# Mutations at the interface between a minibinder and a fungal rhodanese domain

A cysteine was the most distinctive residue of the target site, standing at the head of a short loop that ran through methionine and glutamine to an arginine. The target was a rhodanese domain-containing protein from Dikarya, and the binder was a helical miniprotein of 69 residues.

Target sequence: MANVSDLKYITVATLREWLKKGKSASNDKFAIVDVRDSDYAGGHIKGCLHFPSGNFYNSLSELKDTLVQRNARDVVIHCAMSQSRAPKAALTFMKETAGLEHPFRVWVLKGGFTKWVMEYGEDSEVTEDYDRRFWDDDY

Starting binder: MTKRERRDIAFMIADPLQVSLVDMERNPGPGTEEEIRLVREILERSERGLDREEFDELLRLYEEYKARQ

Every structure and binding outcome described here came from computational prediction rather than measurement. Each mutant was made from, and compared with, the incumbent, the best design up to that point. Mutated positions belong to the binder, and the residues they contacted belong to the target.

## Thr2Arg/Arg7Val/Phe11Tyr

Thr2, in the N-terminal loop, lay against Asp136 and Asp138. In helix 1, Arg7 touched Thr114, Val117 and Trp135, and Phe11 covered Met81, Thr114, Lys115 and Met118. The mutant scored below the starting design. Arg2 gained a salt bridge to Asp136, but Val7 exchanged Val117 for Met81 and Tyr11 touched only Gly111, so lost packing may have outweighed the gain.

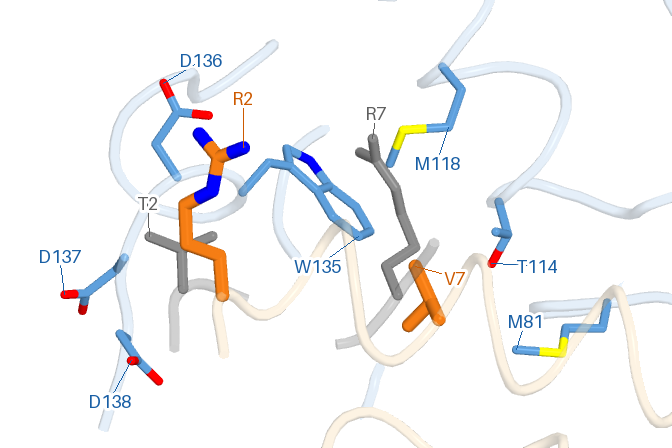
Arg7Val and Thr2Arg near target Thr114, Trp135 and Asp136, with old side chains gray, new ones orange and target residues blue. Each close-up shows one of several predicted models, with close polar atoms joined by dashes; the description keeps to bonds found in a majority of the models.

## Asp15Glu/Glu47Asp

Asp15, in helix 1, grazed the target, while Glu47, in helix 2, paired with Arg85 and hydrogen-bonded to the backbone of Met81 and Gln83. The predicted effect was positive, and this mutant became the incumbent. Glu15 made no lasting contact, whereas Asp47 settled against Cys79 and bonded to the backbone of Ala80, Met81 and Arg85, keeping the salt bridge. The shorter carboxylate probably fitted the loop better, much as an anion nests among backbone amides.

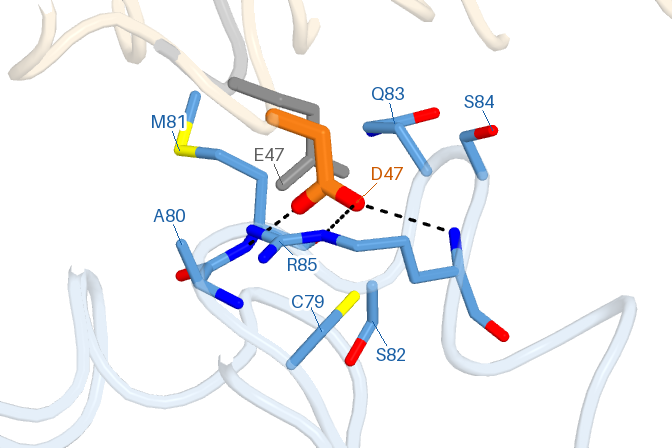
Glu47Asp beside target residues Cys79 to Arg85.

## Lys3Arg/Phe11Leu/Asp47Arg

Lys3, in helix 1, rested on Phe134 and Trp135, Phe11 covered the patch around Met81, and Asp47 occupied the cysteine loop. The mutant scored far below the incumbent. No reliable complex emerged, plausibly because a long cation cannot replace an anion beside Arg85.

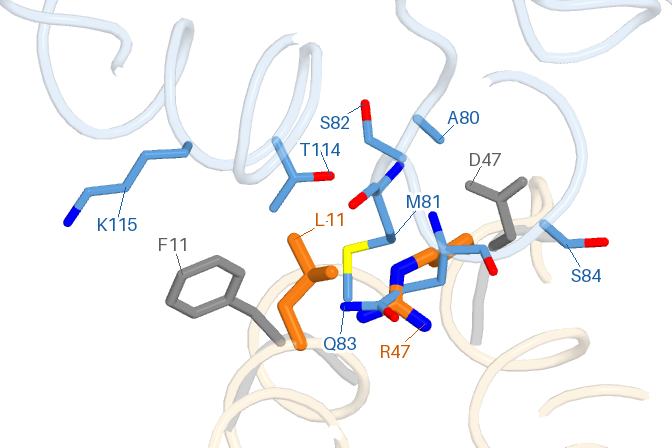
Asp47Arg and Phe11Leu overlaid on the earlier pose, near target Met81 and Thr114.

## Met1Tyr/Lys3Ile/Gln18Thr

Met1 bonded through its backbone to Asp138, Lys3 lay on Phe134 and Trp135, and Gln18, in helix 1, touched Gln83. This was a much poorer predicted binder. Tyr1 lost the bond, although Ile3 kept its aromatic partners and Thr18 bonded to Gln83. Binder Arg7 and Phe11 shed some packing, but the contacts hardly explained so large a drop.

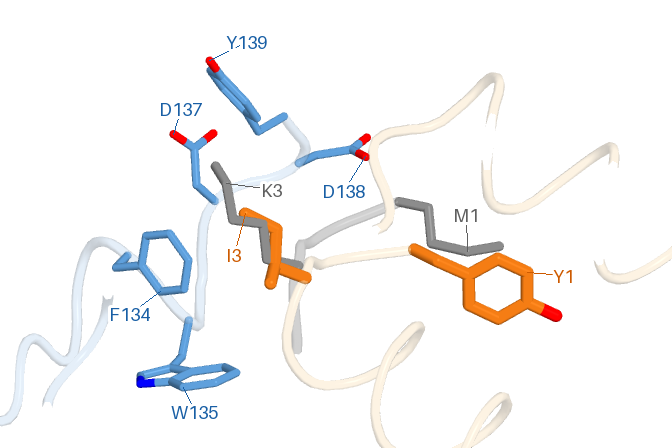
Lys3Ile and Met1Tyr near target Phe134, Trp135 and Asp138.

## Arg4Val/Phe11Val/Asp47Gly

Arg4, in helix 1, lay on Trp135 and paired with Asp136, while Phe11 and Asp47 both touched Met81. The predicted effect was strongly negative. The binder could not be placed with confidence, perhaps because shortening all three side chains removed both packing and charge pairs.

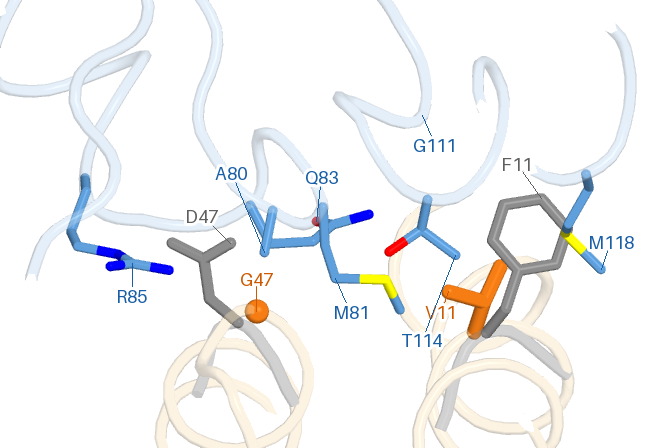
Asp47Gly and Phe11Val overlaid on the earlier pose, near target Met81, Arg85 and Thr114.

## Glu35Ala/Asp47Arg

Glu35, in helix 2, had no steady partner, whereas Asp47 paired with Arg85. Together the mutations were expected to hurt severely, and the binding mode became uncertain. Since position 35 lay outside the interface, the charge reversal was the likelier cause.

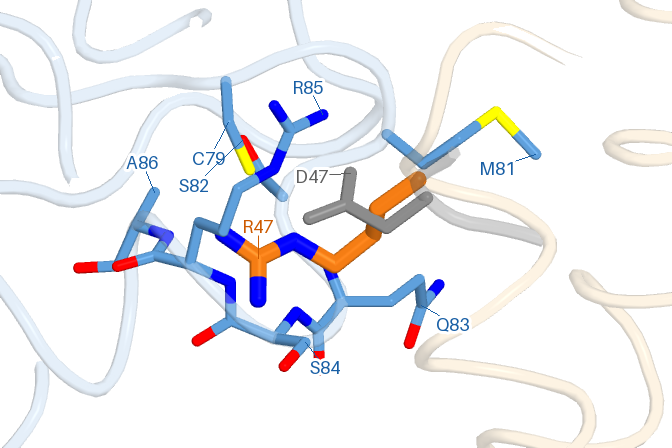
Asp47Arg overlaid on the earlier pose, beside target Cys79 and Arg85.

## Ser46Leu/Asp47Arg

Ser46 only brushed Met81 and Gln83, next to the loop-bound Asp47. The mutant scored far below the incumbent and had no dependable placement. Arginine was again the probable cause, leaving the leucine's effect unresolved.

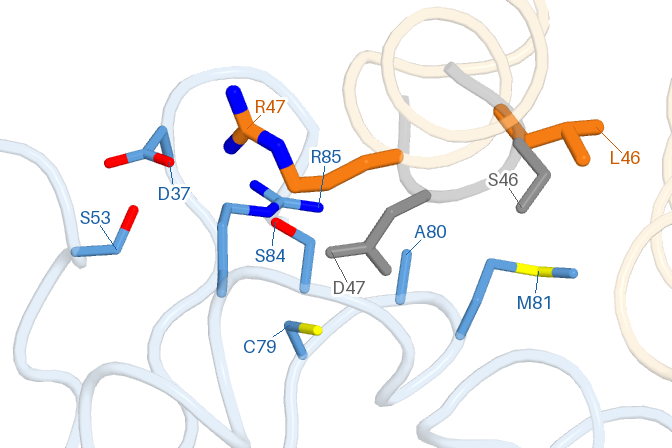
Asp47Arg and Ser46Leu near target Asp37, Met81 and Arg85.

## Arg4Met/Asp47Tyr

Arg4 and Asp47 formed salt bridges with Asp136 and Arg85, respectively. Replacing both gave a far poorer predicted binder. It docked differently, with Tyr47 against Asp37, Asp39 and Arg85 and the Met4 backbone bonded to Asp137. A bulky, neutral ring presumably could not take the carboxylate's place in the loop.

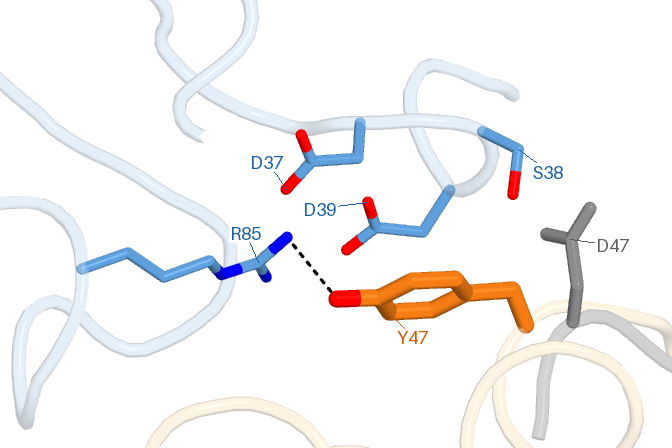
Asp47Tyr near target Asp37, Asp39 and Arg85, with the old binder overlaid on the new pose.

## Arg4Lys/Arg7Gln/Ala10Asn

Both arginines leaned on Trp135, while Ala10, further along helix 1, scarcely reached Met81. The predicted effect was large and negative. Lys4 moved to Met118, Gln7 kept only Thr114, and Asn10 met Met81. The binder's N-terminus also lost contacts with Asp136 and Asp137, suggesting a loosened hold on the target's C-terminal segment.

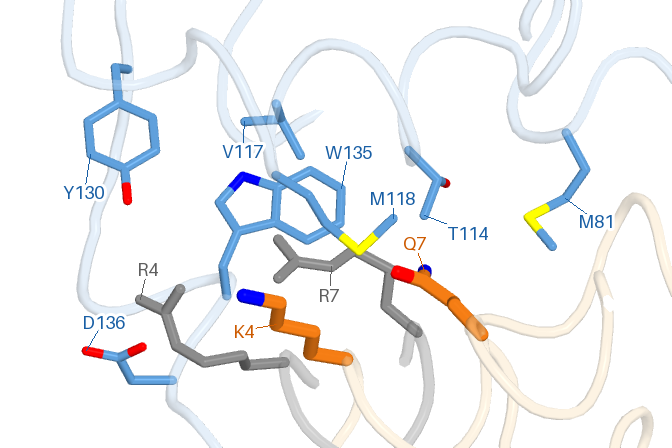
Arg7Gln and Arg4Lys near target Thr114, Met118 and Trp135.

## Arg4Lys/Gln18Glu/Leu43Asn

Arg4 engaged Trp135 and Asp136, while Gln18 and Leu43, the latter in helix 2, touched Gln83. The mutant scored below the incumbent. Glu18 and Asn43 hydrogen-bonded to Gln83, and Glu18 paired with Lys110. Lys4 kept Trp135 but lost Asp136, a salt bridge that arginine's broader guanidinium group may support better.

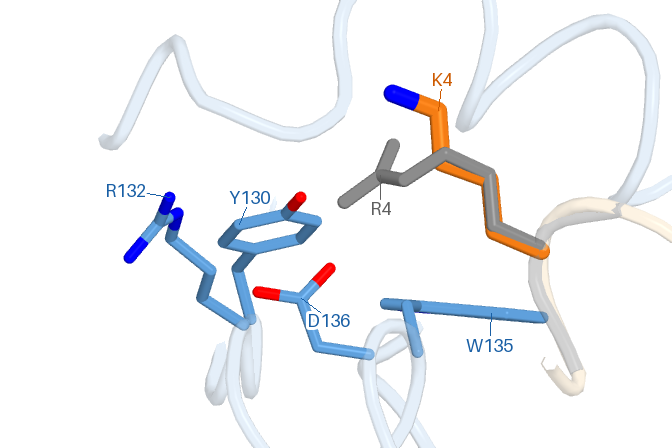
Arg4Lys near target Tyr130, Trp135 and Asp136.

## Met1Tyr/Thr2Arg/Arg7Phe

Met1 and Thr2 lay along Asp136 to Asp138, and Arg7 spanned Thr114, Val117 and Trp135. The combination was expected to hurt greatly. Phe7 left Trp135 for the patch around Met81 and Met118, Arg2 shifted to Asp138, and backbone bonds from binder positions 1, 3 and 4 disappeared. The N-terminus had apparently slipped out of register.

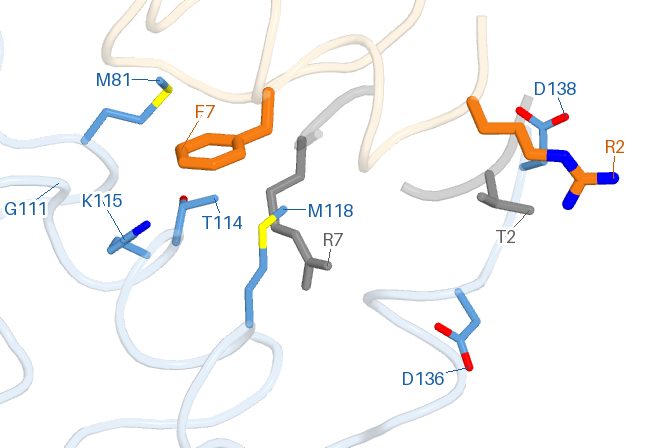
Arg7Phe and Thr2Arg near target Met81, Met118 and Asp138.

## Phe11Leu/Asp47Arg

Phe11 covered Met81 and Thr114, and Asp47 bonded to the loop backbone. The result was a much poorer predicted binder with no well-defined orientation. This pair therefore sufficed for a large loss without the Lys3Arg that had accompanied it earlier.

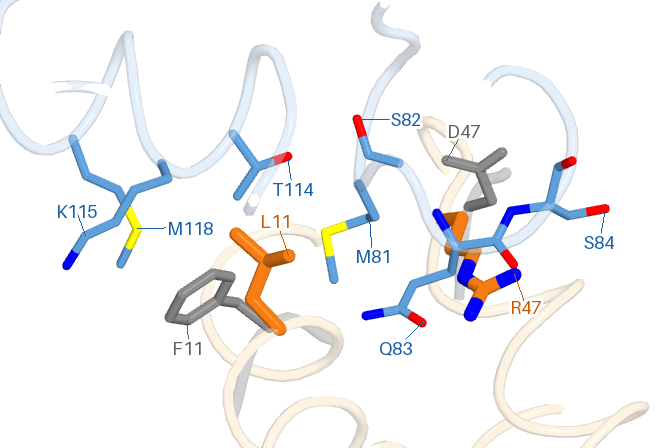
Asp47Arg and Phe11Leu overlaid on the earlier pose, near target Met81, Gln83 and Met118.

## Arg4Met/Ser46Ala/Asp47Thr

Arg4 paired with Asp136 and Asp47 with Arg85, while Ser46 skirted the loop. The mutant scored far below the incumbent, and no trustworthy complex was obtained. Although threonine is close to aspartate in size, both charge pairs had been removed, which probably mattered more.

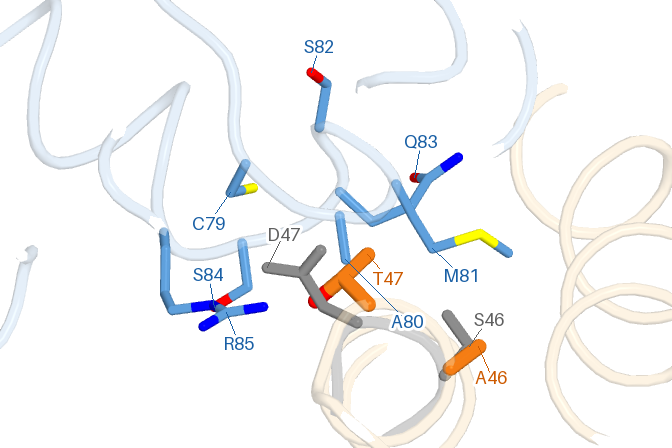
Asp47Thr and Ser46Ala overlaid on the earlier pose, beside target Cys79 to Arg85.

## Gln18Tyr/Glu44Thr

Gln18 touched Gln83, and Glu44, in helix 2, contacted Ser84 and paired with Lys88. The predicted effect was positive, and both mutations were carried forward. Tyr18 reached Val4 and Tyr9 as well as Gln83, hydrogen-bonding to Tyr9, while Thr44 bonded to Ser84. The ring may have helped by extending the interface, although neither mutation was tested alone.

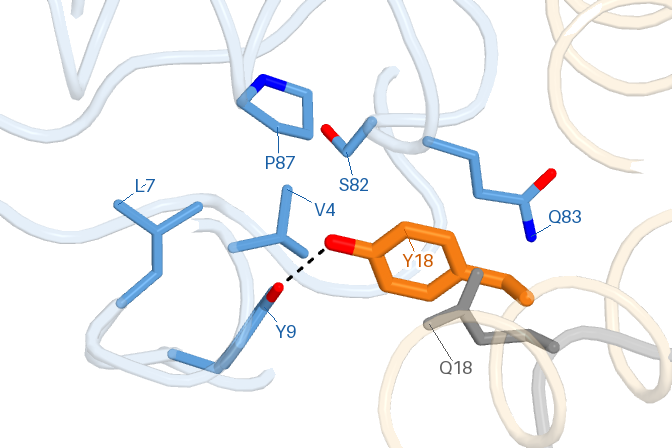
Gln18Tyr near target Val4, Tyr9 and Gln83.

## Arg26His/Ser46Val/Arg48Tyr

Arg26, in helix 1, touched Ser5, Ser46 grazed the loop, and Arg48, in helix 2, paired with Asp37 while lying against Arg85. These mutations were expected to hurt badly. Without a reliable complex the cause remained unclear, though losing the Asp37 salt bridge may have contributed.

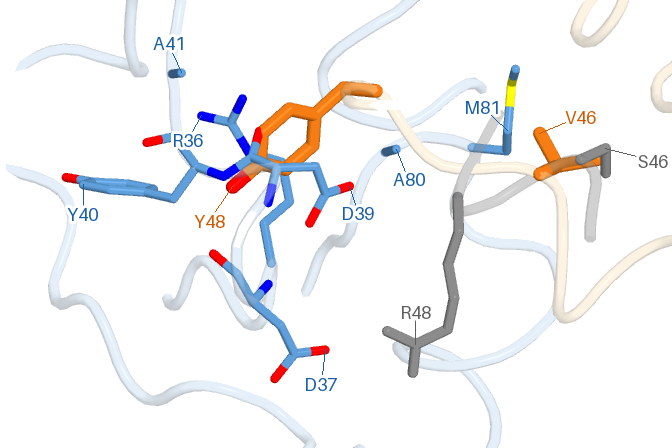
Arg48Tyr and Ser46Val overlaid on the earlier pose, near target Asp37, Asp39 and Met81.

## Lys3Arg/Ala14Ser/Leu50Ile

Lys3 and Leu50, the latter in the loop after helix 2, both rested on Phe134 and Trp135, while Ala14, in helix 1, scarcely met Gln83. The mutant scored above the incumbent and replaced it. Arg3 gave up Asp137 but bonded to the backbone of Phe134 and Trp135, Ser14 bonded to Gln83, and Ile50 added Asp39. These conservative changes plausibly refined the existing fit, with no single one demonstrably responsible.

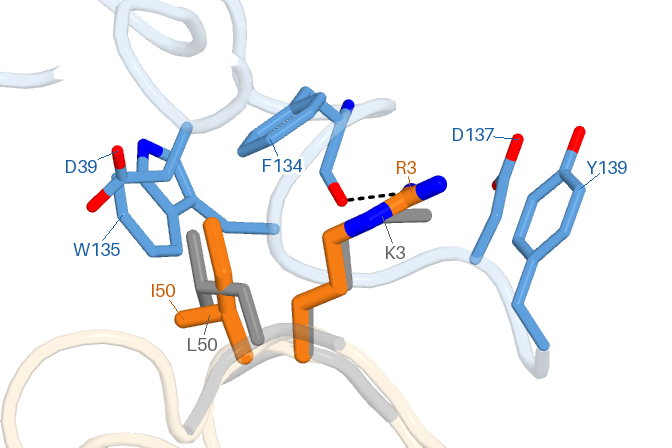
Lys3Arg and Leu50Ile near target Asp39, Phe134 and Trp135.

## The resulting design and the target's preferences

The best design carried Lys3Arg/Ala14Ser/Asp15Glu/Gln18Tyr/Glu44Thr/Glu47Asp/Leu50Ile and was a far better predicted binder than the starting design.

Final binder: MTRRERRDIAFMISEPLYVSLVDMERNPGPGTEEEIRLVREILTRSDRGIDREEFDELLRLYEEYKARQ

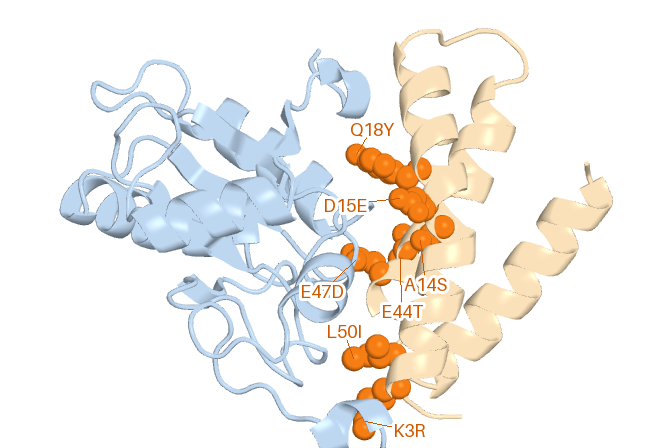
The whole final complex, with the target pale blue, the binder pale orange and side chains that differ from the start as orange spheres.

The predictions favored a short carboxylate at binder position 47, seated in the target's cysteine loop and paired with Arg85. Glutamate was accommodated, but every mutant carrying arginine, glycine, tyrosine or threonine there scored far lower, always alongside other mutations.

They also favored arginines at binder positions 3, 4 and 7, whose long chains lay on target Trp135 beside an acidic tail, and an aliphatic residue at position 50 against the same ring. Phenylalanine at 11 covered target Met81, serine at 14 bonded to Gln83, tyrosine at 18 reached Tyr9, and arginine at 48 paired with Asp37. The predictions argued against combinations that replaced binder Arg4, Arg7 or Phe11, or that pulled the binder's N-terminal backbone away from the target's tail, even when new polar contacts formed elsewhere.